# Substitutions in an antibody Fv modelled against an HTH hxlR-type protein

The target is an HTH hxlR-type domain-containing protein from Chloroflexota, possibly a single domain of it.

Target sequence: MKLTCPIEKAASFLGAKWTLEIIYFLQEPRRFCELQELLGGINPVTLTQRLKLLEAEGILNREVVPDAQRHVEYELTAKGKDLVAVYQDLSMWVSRWYTEEAH

Starting Fv, numbered sequentially along each chain: VH: EVQLQESGPSLVKPSQTLSLTCSVTGDSISGGRWSWIRKFPGNKLEYMGYIRYSDRTFYHPSLKSRISITRDTSKNQYYLQLNSVTTEDTATYYCARLALGYWGQGTSVTVSS VL: DIVLTQSPATLSVTPGDSVSLSCRASQSVLFNLHWYQQKSHESPRLLIKYAYMRESGIPSRFSGSGSGTDFTLSINSVETEDFGMYFCQQNNDGLTTFGGGTKLEIK

This is the structural model for those sequences.
Amino acid sequence: MKLTCPIEKAASFLGAKWTLEIIYFLQEPRRFCELQELLGGINPVTLTQRLKLLEAEGILNREVVPDAQRHVEYELTAKGKDLVAVYQDLSMWVSRWYTEEAH
Amino acid sequence: EVQLQESGPSLVKPSQTLSLTCSVTGDSISGGRWSWIRKFPGNKLEYMGYIRYSDRTFYHPSLKSRISITRDTSKNQYYLQLNSVTTEDTATYYCARLALGYWGQGTSVTVSS
Amino acid sequence: DIVLTQSPATLSVTPGDSVSLSCRASQSVLFNLHWYQQKSHESPRLLIKYAYMRESGIPSRFSGSGSGTDFTLSINSVETEDFGMYFCQQNNDGLTTFGGGTKLEIK
């Protein structure tokens, strides 16, 4: 069996727009609408697709919180949290080459 | 619009238990993290801990032996209990939905004989 | 614990001056750094979240910058209502901590 390049594996679920930002903001548990706000009003169909992919890859958990409204929270799994370590190098690189740009 | 309001005694004697209530309107406390923070004389802020769904809690390590955060979702309230207080626990206590930037008005608590 | 060191401790200015407040973290917090204003007898008011995202209703004279360990809150043309305490807060993976604050006061 031929081994796949490690970067290709990472790209398969990190390569879509918004995916890195979603993982970043889920360092804290979030509702769907909170993620939409943080992502500048991302299209809800797109956000749903990204969240489903990340759940399937084991990066986040989707939990139905028992209450009168039955709302859903998303948060990183241990695998997802481990991936956040990569953001240290990414943040340092962005700081070095980009300045004070509003999101 | 989410609003938080602290209530409880303004004076507590040393060695007693400080008990505060946070009443929340405009959102359910069942989801999210609901925090207690205090501000000491001299303007130092200290994060005390939170409660979230399934009554999971996080406590500041220095307070872990004497803090308890609980909730009653049917009343939409959550509570702080701090045991064995000393004069060093004199502070303004805030409840907060910190991730969204919502804070209560704060309640001043003095620990003194 | 991640220690946040704010400087200066006190900043004396005249209305109309532009100022910068510093917050330095003992280790990287990525962009998980937030700025609050607290006036006398009021609760903290969130100004800037995630280093640069101005909260709704906050005047455009407030802006944030930085990442990792070094962060700045800038106020262009200070107004009289801006005097008070400013705190930074981090929530990067672990215990949430606050800076010691910068007092912005009239000269």
């Amino acid at each position: 069996m031929k081994l796949t390049c490690p970067i290709e594996k990472a790209a398969s679920f990190l390569g879509a727009k918004w995916t890195l930002e979603i993982i970043y903001f889920l360092q804290e548990p979030r509702r769907f609408c909170e993620l939409q706000e943080l992502l500048g009003g991302i299209n809800p169909v797109t956000l749903t697709q990204r969240l489903k992919l990340l759940e399937a890859e084991g990066i986040l958990n989707r939990e139905v919180v028992p209450d009168a409204q039955r709302h859903v929270e998303y948060e990183l799994t241990a695998k997802g949290k481990d991936l956040v370590a990569v953001y240290q190098d990414l943040s340092m690189w962005v700081s070095r080459w980009y300045t004070e740009e509003a999101h | 619009e989410v609003q938080l309001q602290e209530s409880g005694p303004s004076l507590v004697k040393p060695s007693q238990t400080l008990s505060l209530t946070c009443s929340v309107t405009g959102d359910s406390i069942s989801g999210g993290r609901w925090s207690w923070i205090r501000k000491f004389p001299g303007n130092k802020l200290e994060y005390m801990g939170y409660i979230r769904y399934s009554d999971r809690t996080f406590y500041h390590p220095s307070l872990k032996s004497r803090i308890s955060i609980t909730r009653d979702t049917s009343k939409n309230q959550y509570y702080l209990q701090l045991n064995s207080v000393t004069t060093e626990d004199t502070a303004t206590y805030y409840c907060a939905r910190l991730a969204l930037g919502y804070w209560g008005q704060g309640t001043s608590v003095t620990v003194s004989s | 614990d991640i220690v946040l060191t704010q400087s200066p401790a006190t900043l004396s200015v005249t209305p109309g001056d532009s100022v910068s407040l510093s917050c330095r973290a003992s280790q990287s917090v990525l962009f998980n750094l937030h700025w609050y204003q607290q006036k006398s007898h009021e609760s903290p008011r969130l100004l800037i979240k995630y280093a640069y995202m101005r909260e709704s209703g906050i005047p455009s004279r407030f802006s944030g910058s930085g990442s990792g360990t070094d962060f700045t809150l800038s106020i262009n043309s200070v107004e009289t209502e801006d005097f008070g305490m400013y705190f930074c807060q981090q929530n990067n993976d672990g215990l949430t901590t606050f800076g010691g604050g910068t007092k912005l006061e009239i000269k």

All structures, and all judgments of whether a substitution helps, harms or preserves binding, are computed rather than measured.

## VH G31->A, VL S28->R and VL L30->I

VH G31 grazes target V65, H71 and E73, VL S28 hydrogen-bonds to target Q88, and VL L30 rests against target Y24, Y87 and Q88. The mutant is computed to be roughly neutral, so the starting design remains the current lead. VH A31 gains packing and VL R28 keeps the bond, but VL I30 shifts toward target V84 and VL N32 loses its bonds to target Y24. Gains and losses may cancel.

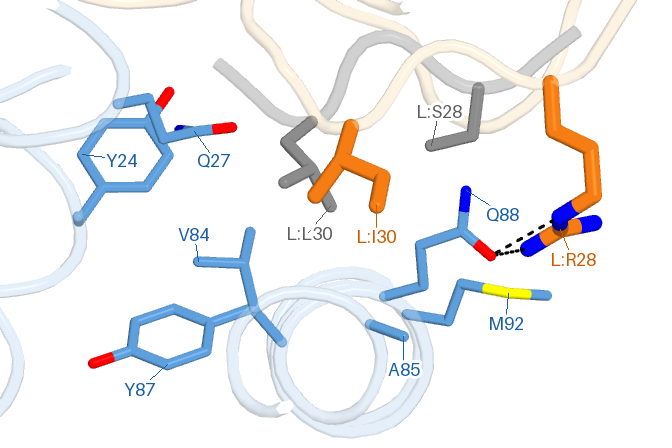
VL L30->I and S28->R near target Y24, V84, Y87 and Q88, with old side chains gray, new ones orange and target residues blue. Here and below, any dashes link polar atoms that lie close in one sampled model; the text follows the consensus of the predictions, so the two can differ.

## VH G32->K

The backbone of this CDR-H1 glycine hydrogen-bonds to target E73. Lysine is computed to be strongly unfavorable, and the complex cannot be modelled reliably. Although its charge complements glutamate, the loop may need glycine's small size or backbone freedom.

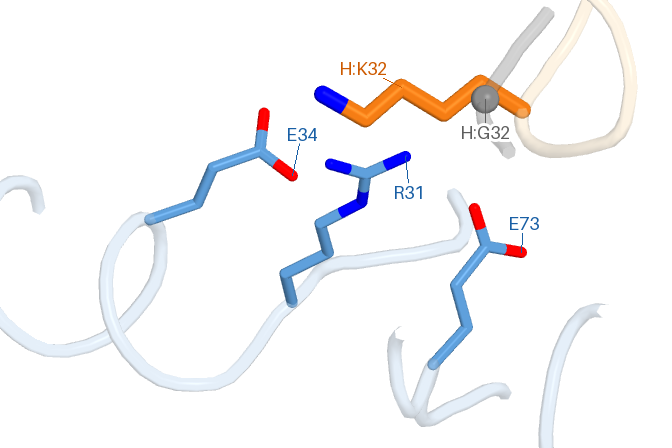
VH G32->K with target R31, E34 and E73.

## VH R33->T, VH A99->R and VL N91->Y

VH R33 lies against target P29, VH A99 skims target E28 and R30, and VL N91 hydrogen-bonds to target E28. Together the substitutions are computed to be unfavorable. VH R99 forms a salt bridge with target E28 and VL Y91 leans on it, while VH T33 makes no lasting contact. Lost packing or crowding of this target loop could outweigh the new bridge.

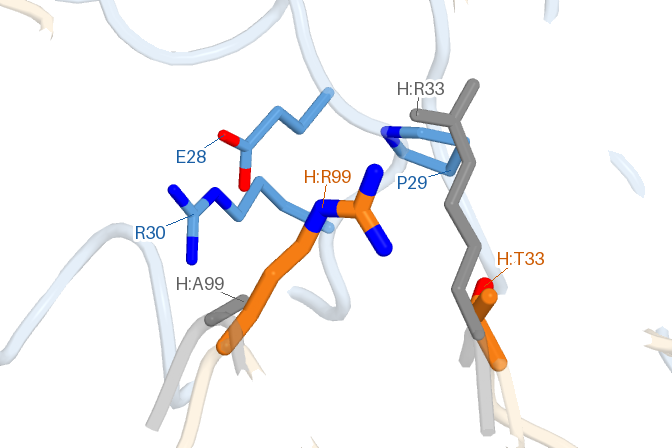
VH A99->R and R33->T with target E28, P29 and R30.

## VH Y53->K, VL F31->Y and VL Y50->L

VH Y53 covers target E63 and V65. VL F31 contacts target Y24 and S91, while VL Y50 meets target Y24, F25 and L38 and hydrogen-bonds to target R30. This combination is computed to be highly unfavorable, leaving the binding mode uncertain. Altering three aromatic contacts at once may cost too much packing.

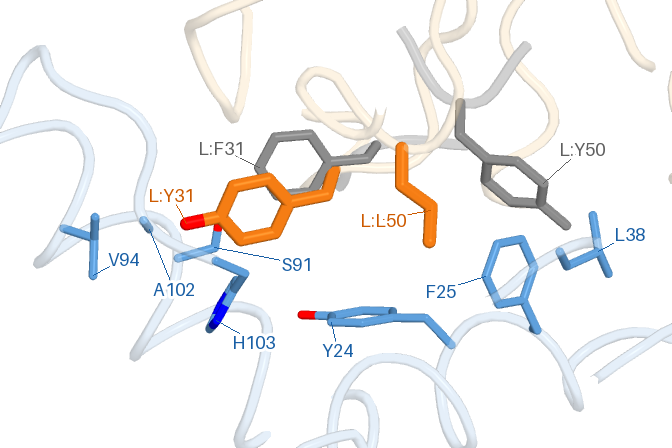
VL Y50->L and F31->Y with target Y24, F25, L38 and S91.

## VH G31->N and VL F31->M

VH G31 sits lightly against target V65, H71 and E73. VL F31 contacts target Y24 and S91, and its backbone hydrogen-bonds to the former. The pair is computed to be markedly unfavorable. No dependable complex emerges, and the two effects cannot be separated.

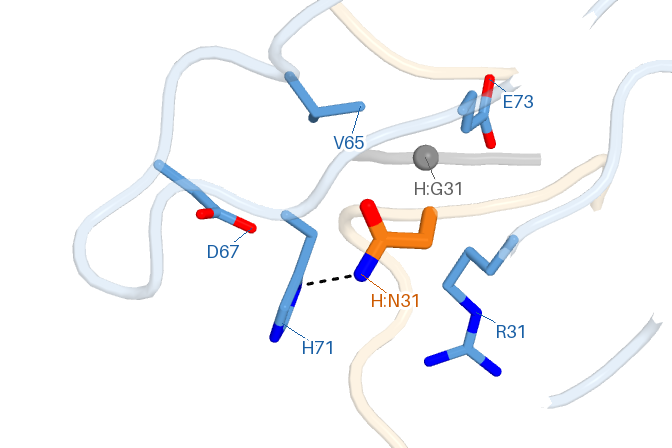
VH G31->N with target V65, H71 and E73.

## VH R56->K and VL N32->Y

VH R56 has no stable partner, whereas VL N32 makes side-chain and backbone hydrogen bonds with target Y24. The change is computed to be strongly unfavorable, with no trustworthy placement of the Fv. A bulky ring replacing the compact amide is a plausible cause.

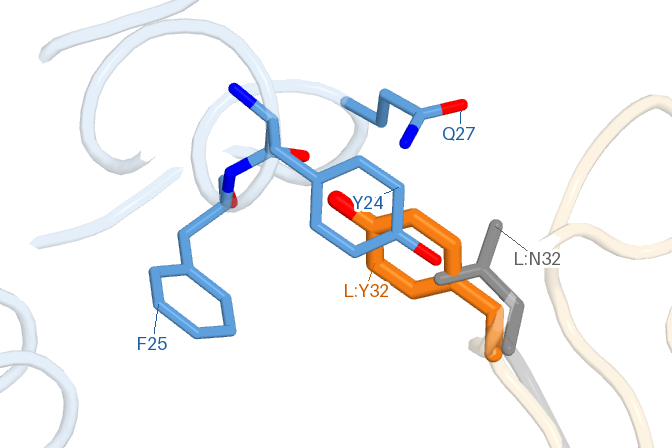
VL N32->Y, overlaid on the earlier design's pose, with target Y24, F25 and Q27.

## VL N91->S

This CDR-L3 asparagine hydrogen-bonds to target E28. Serine is computed to be favorable, and the mutant becomes the current lead. VL S91 only brushes that glutamate, but VL N32 gains a hydrogen bond to target Q27 and VL D93 a salt bridge with target K81. The smaller residue may let the neighboring loops settle better.

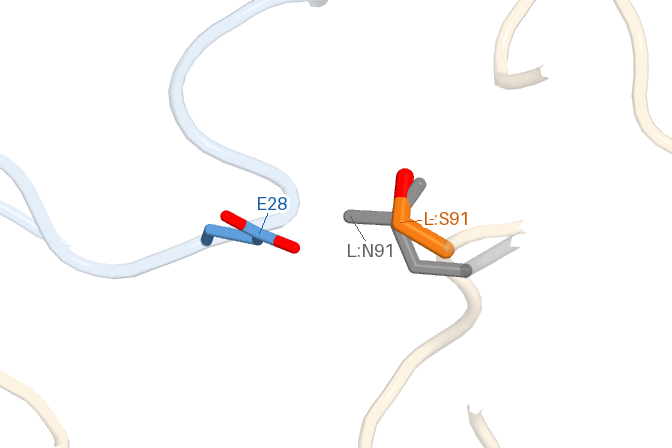
VL N91->S with target E28.

## VH R52->V, VL K49->L and VL M53->V

In the current lead, VH R52 forms salt bridges with target E73 and E75. Framework residue VL K49 grazes target L38, and VL M53 lies against target F25 and L38. The set is computed to be very unfavorable and yields no well-defined complex. Losing the positive charge opposite the acidic strand may contribute.

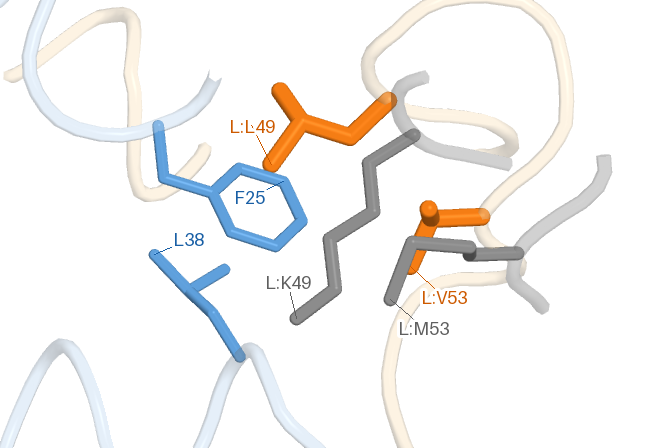
VL M53->V and K49->L with target F25 and L38.

## VH R97->K, VL L30->N and VL Y52->H

VH R97 pairs with target E34 but lies near the like-charged target R31. VL L30 contacts target Y24, Y87 and Q88, and VL Y52 touches target H103. Computed to be strongly unfavorable, the mutant has no reliable docking geometry. Asparagine may suit the aromatic surface poorly, although its effect is not isolated.

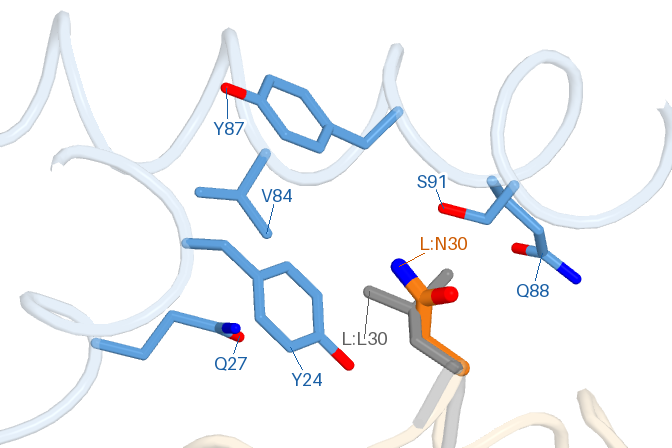
VL L30->N with target Y24, Y87 and Q88.

## VH R33->I

The CDR-H1 arginine rests on target P29. Isoleucine is computed to be highly unfavorable, and the Fv's position becomes uncertain. Like the threonine tried earlier, it is shorter, β-branched and uncharged, suggesting that reach or positive charge matters beside target E28.

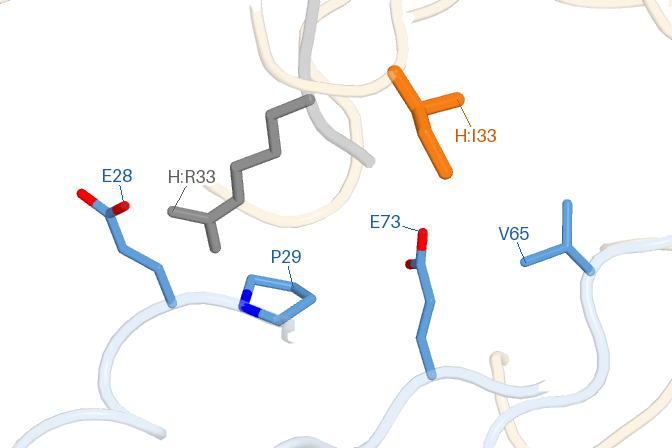
VH R33->I with target E28 and P29.

## VH G31->A, VL Y50->D and VL D93->E

VH G31 skims target V65, H71 and E73, VL Y50 spans target Y24, F25, R30 and L38, and VL D93 pairs with target K81. These substitutions are computed to be strongly unfavorable, giving no credible complex. Since the alanine was tolerated in another combination and glutamate preserves charge, aspartate against the hydrophobic patch is the likeliest cause.

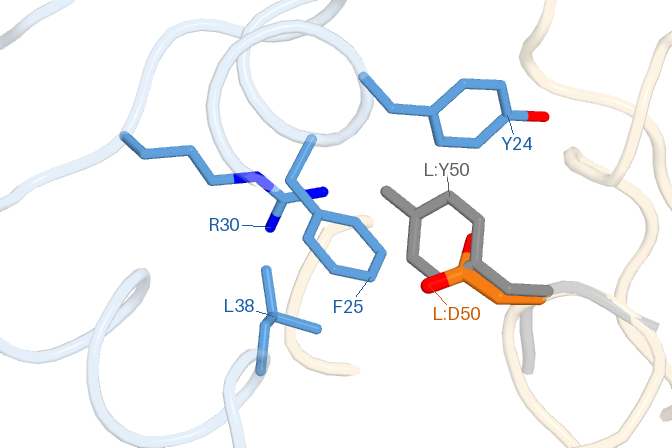
VL Y50->D, superimposed on the earlier design's pose, with target Y24, F25, R30 and L38.

## VH D27->E and VH G31->R

In CDR-H1, VH D27 forms a salt bridge with target R31, and VH G31 lies just within reach of target V65, H71 and E73. Enlarging both is computed to be very unfavorable, and the interface is left unresolved. The loop may have little spare room.

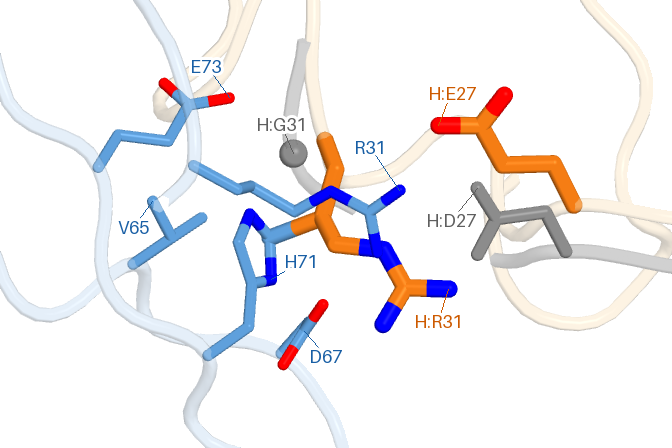
VH G31->R and D27->E with target R31, V65, H71 and E73.

## VH Y53->L, VL L30->I and VL N92->F

VH Y53 hydrogen-bonds to target E63 and covers target V65 and P66. VL L30 meets target Y24, Y87 and Q88, while VL N92 has no consistent contact. The trio is computed to be favorable and is carried forward as the current lead.

VH L53 still contacts target E63 and P66, VL I30 keeps leucine's partners, and VL F92 brushes target Q27 and V84. VH R56 gains a salt bridge with target E63, while VL D93 loses its own. Better nonpolar fit is possible, but the contacts single out no cause.

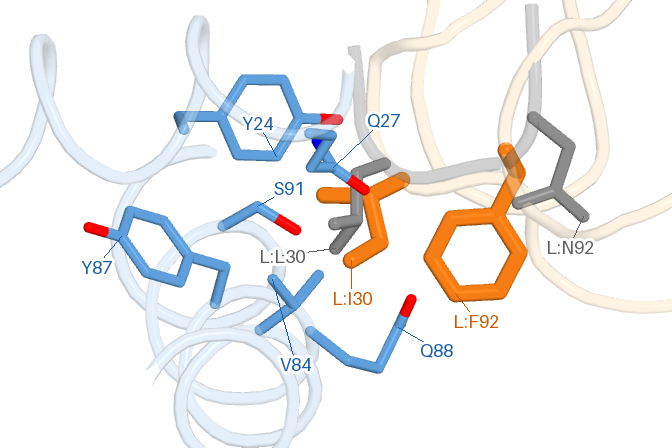
VL L30->I and N92->F with target Y24, Q27, V84, Y87 and Q88.

## VH S54->K and VL F31->M

VH S54 makes only glancing contact with target E63. VL F31 lies against target Y24 and S91. This pair is computed to be favorable, making the mutant the current lead.

VH K54 forms a salt bridge with target E63, VH R56 switches to target E75, and VL K49 pairs with target E37. VL M31 retains the backbone bond to target Y24 and reaches target F25. Better charge matching may explain the gain. Methionine also appeared in the unfavorable mutant containing VH G31->N, so its own contribution is unclear.

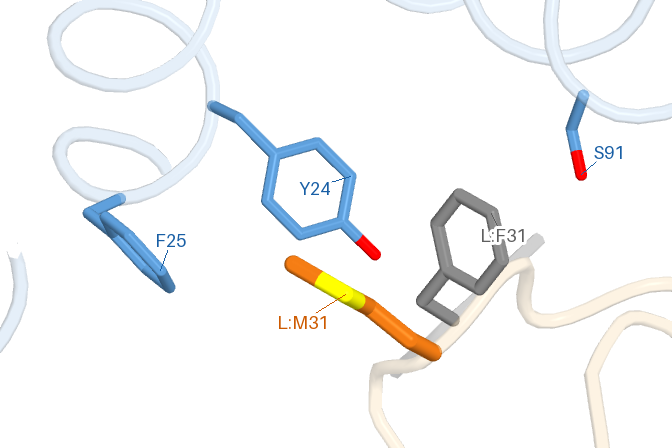
VL F31->M with target Y24, F25 and S91.

## VL Y50->R

The CDR-L2 tyrosine nestles among target Y24, F25 and L38 and hydrogen-bonds to target R30. Replacing it is computed to be strongly unfavorable. Arginine keeps only the packing with target F25 and brings positive charge close to target R30, while VH R97 and L100 lose target E34. Together with the leucine and aspartate mutants, this suggests a need for tyrosine's ring and hydroxyl.

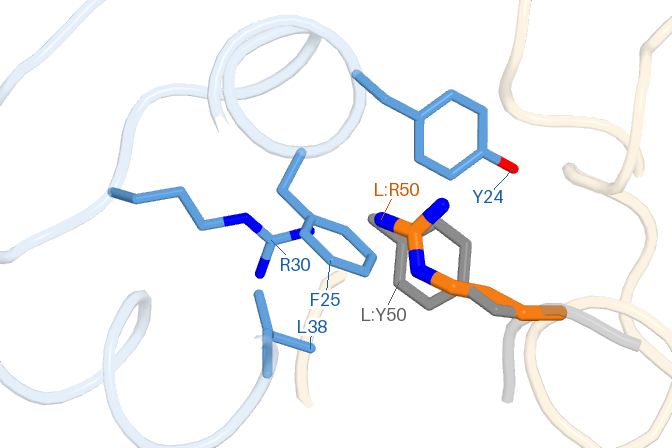
VL Y50->R with target Y24, F25, R30 and L38.

## VH R97->K and VL N32->I

VH R97 forms a salt bridge with target E34, and VL N32 both hydrogen-bonds to and rests against target Y24. The double substitution is computed to be markedly unfavorable. VH K97 finds no stable partner, and VL I32 keeps the packing without the bonds. Either loss could matter, as neither position is tested alone.

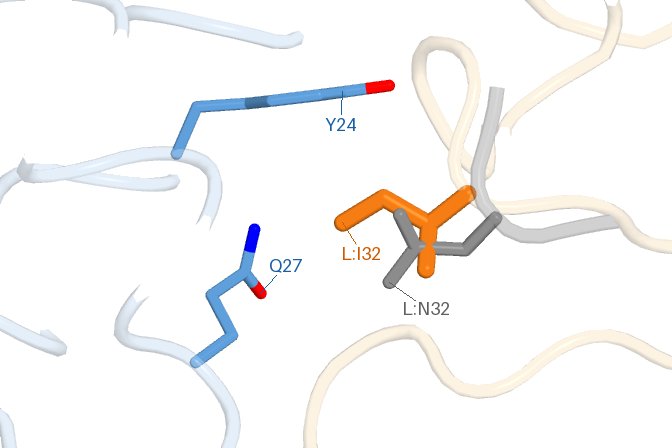
VL N32->I with target Y24 and Q27.

## VH L53->G

In the current lead, this CDR-H2 leucine lies across target E63, V65 and P66. Glycine is computed to be unfavorable. It holds none of these contacts, suggesting that the site benefits from the nonpolar bulk that leucine or tyrosine supplies.

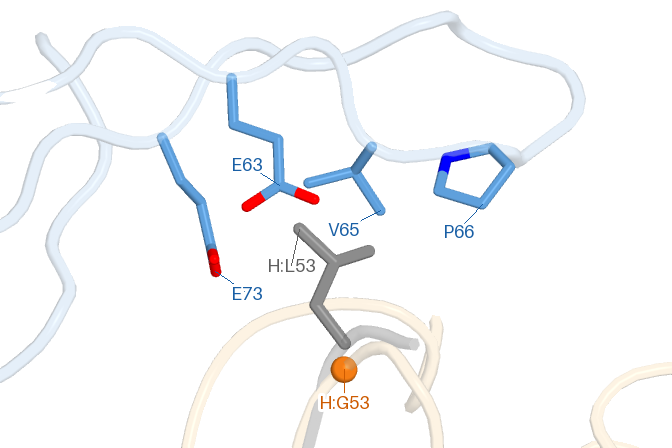
VH L53->G with target E63, V65 and P66.

## Final design and the target's preferences

The best design carries VH Y53->L and S54->K with VL L30->I, F31->M, N91->S and N92->F. It is computed to be far more favorable than the start, and its interface is predicted with confidence.

Final Fv: VH: EVQLQESGPSLVKPSQTLSLTCSVTGDSISGGRWSWIRKFPGNKLEYMGYIRLKDRTFYHPSLKSRISITRDTSKNQYYLQLNSVTTEDTATYYCARLALGYWGQGTSVTVSS VL: DIVLTQSPATLSVTPGDSVSLSCRASQSVIMNLHWYQQKSHESPRLLIKYAYMRESGIPSRFSGSGSGTDFTLSINSVETEDFGMYFCQQSFDGLTTFGGGTKLEIK

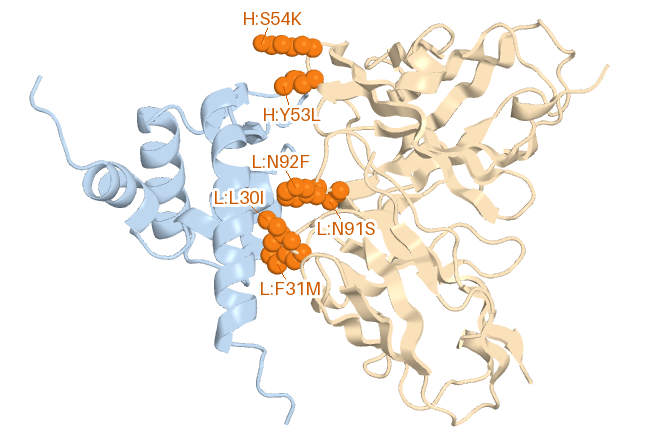
The final complex, with the target pale blue, the binder pale orange and side chains that differ from the start as orange spheres.

Against the helical surface of target Y24, F25, L38 and Y87, the predictions favor nonpolar residues at VL 30 and 31, tyrosine at VL 50 and the hydrogen-bonding asparagine at VL 32. Serine is preferred to asparagine at VL 91, beside target E28.

Opposite the strand glutamates, target E63 and E75, they favor positive side chains at VH 52, 54 and 56, with a hydrophobic VH 53 covering target V65 and P66. The best design also keeps VH R33 against target E28 and P29, VH R97 paired with target E34, and VH D27 paired with target R31.

The predictions argue most directly against lysine at VH 32, isoleucine at VH 33, glycine at VH 53 and arginine at VL 50. Evidence from combined substitutions also discourages enlarging VH 31 beyond alanine, shortening VH R97 or replacing VL N32 with a hydrophobic residue.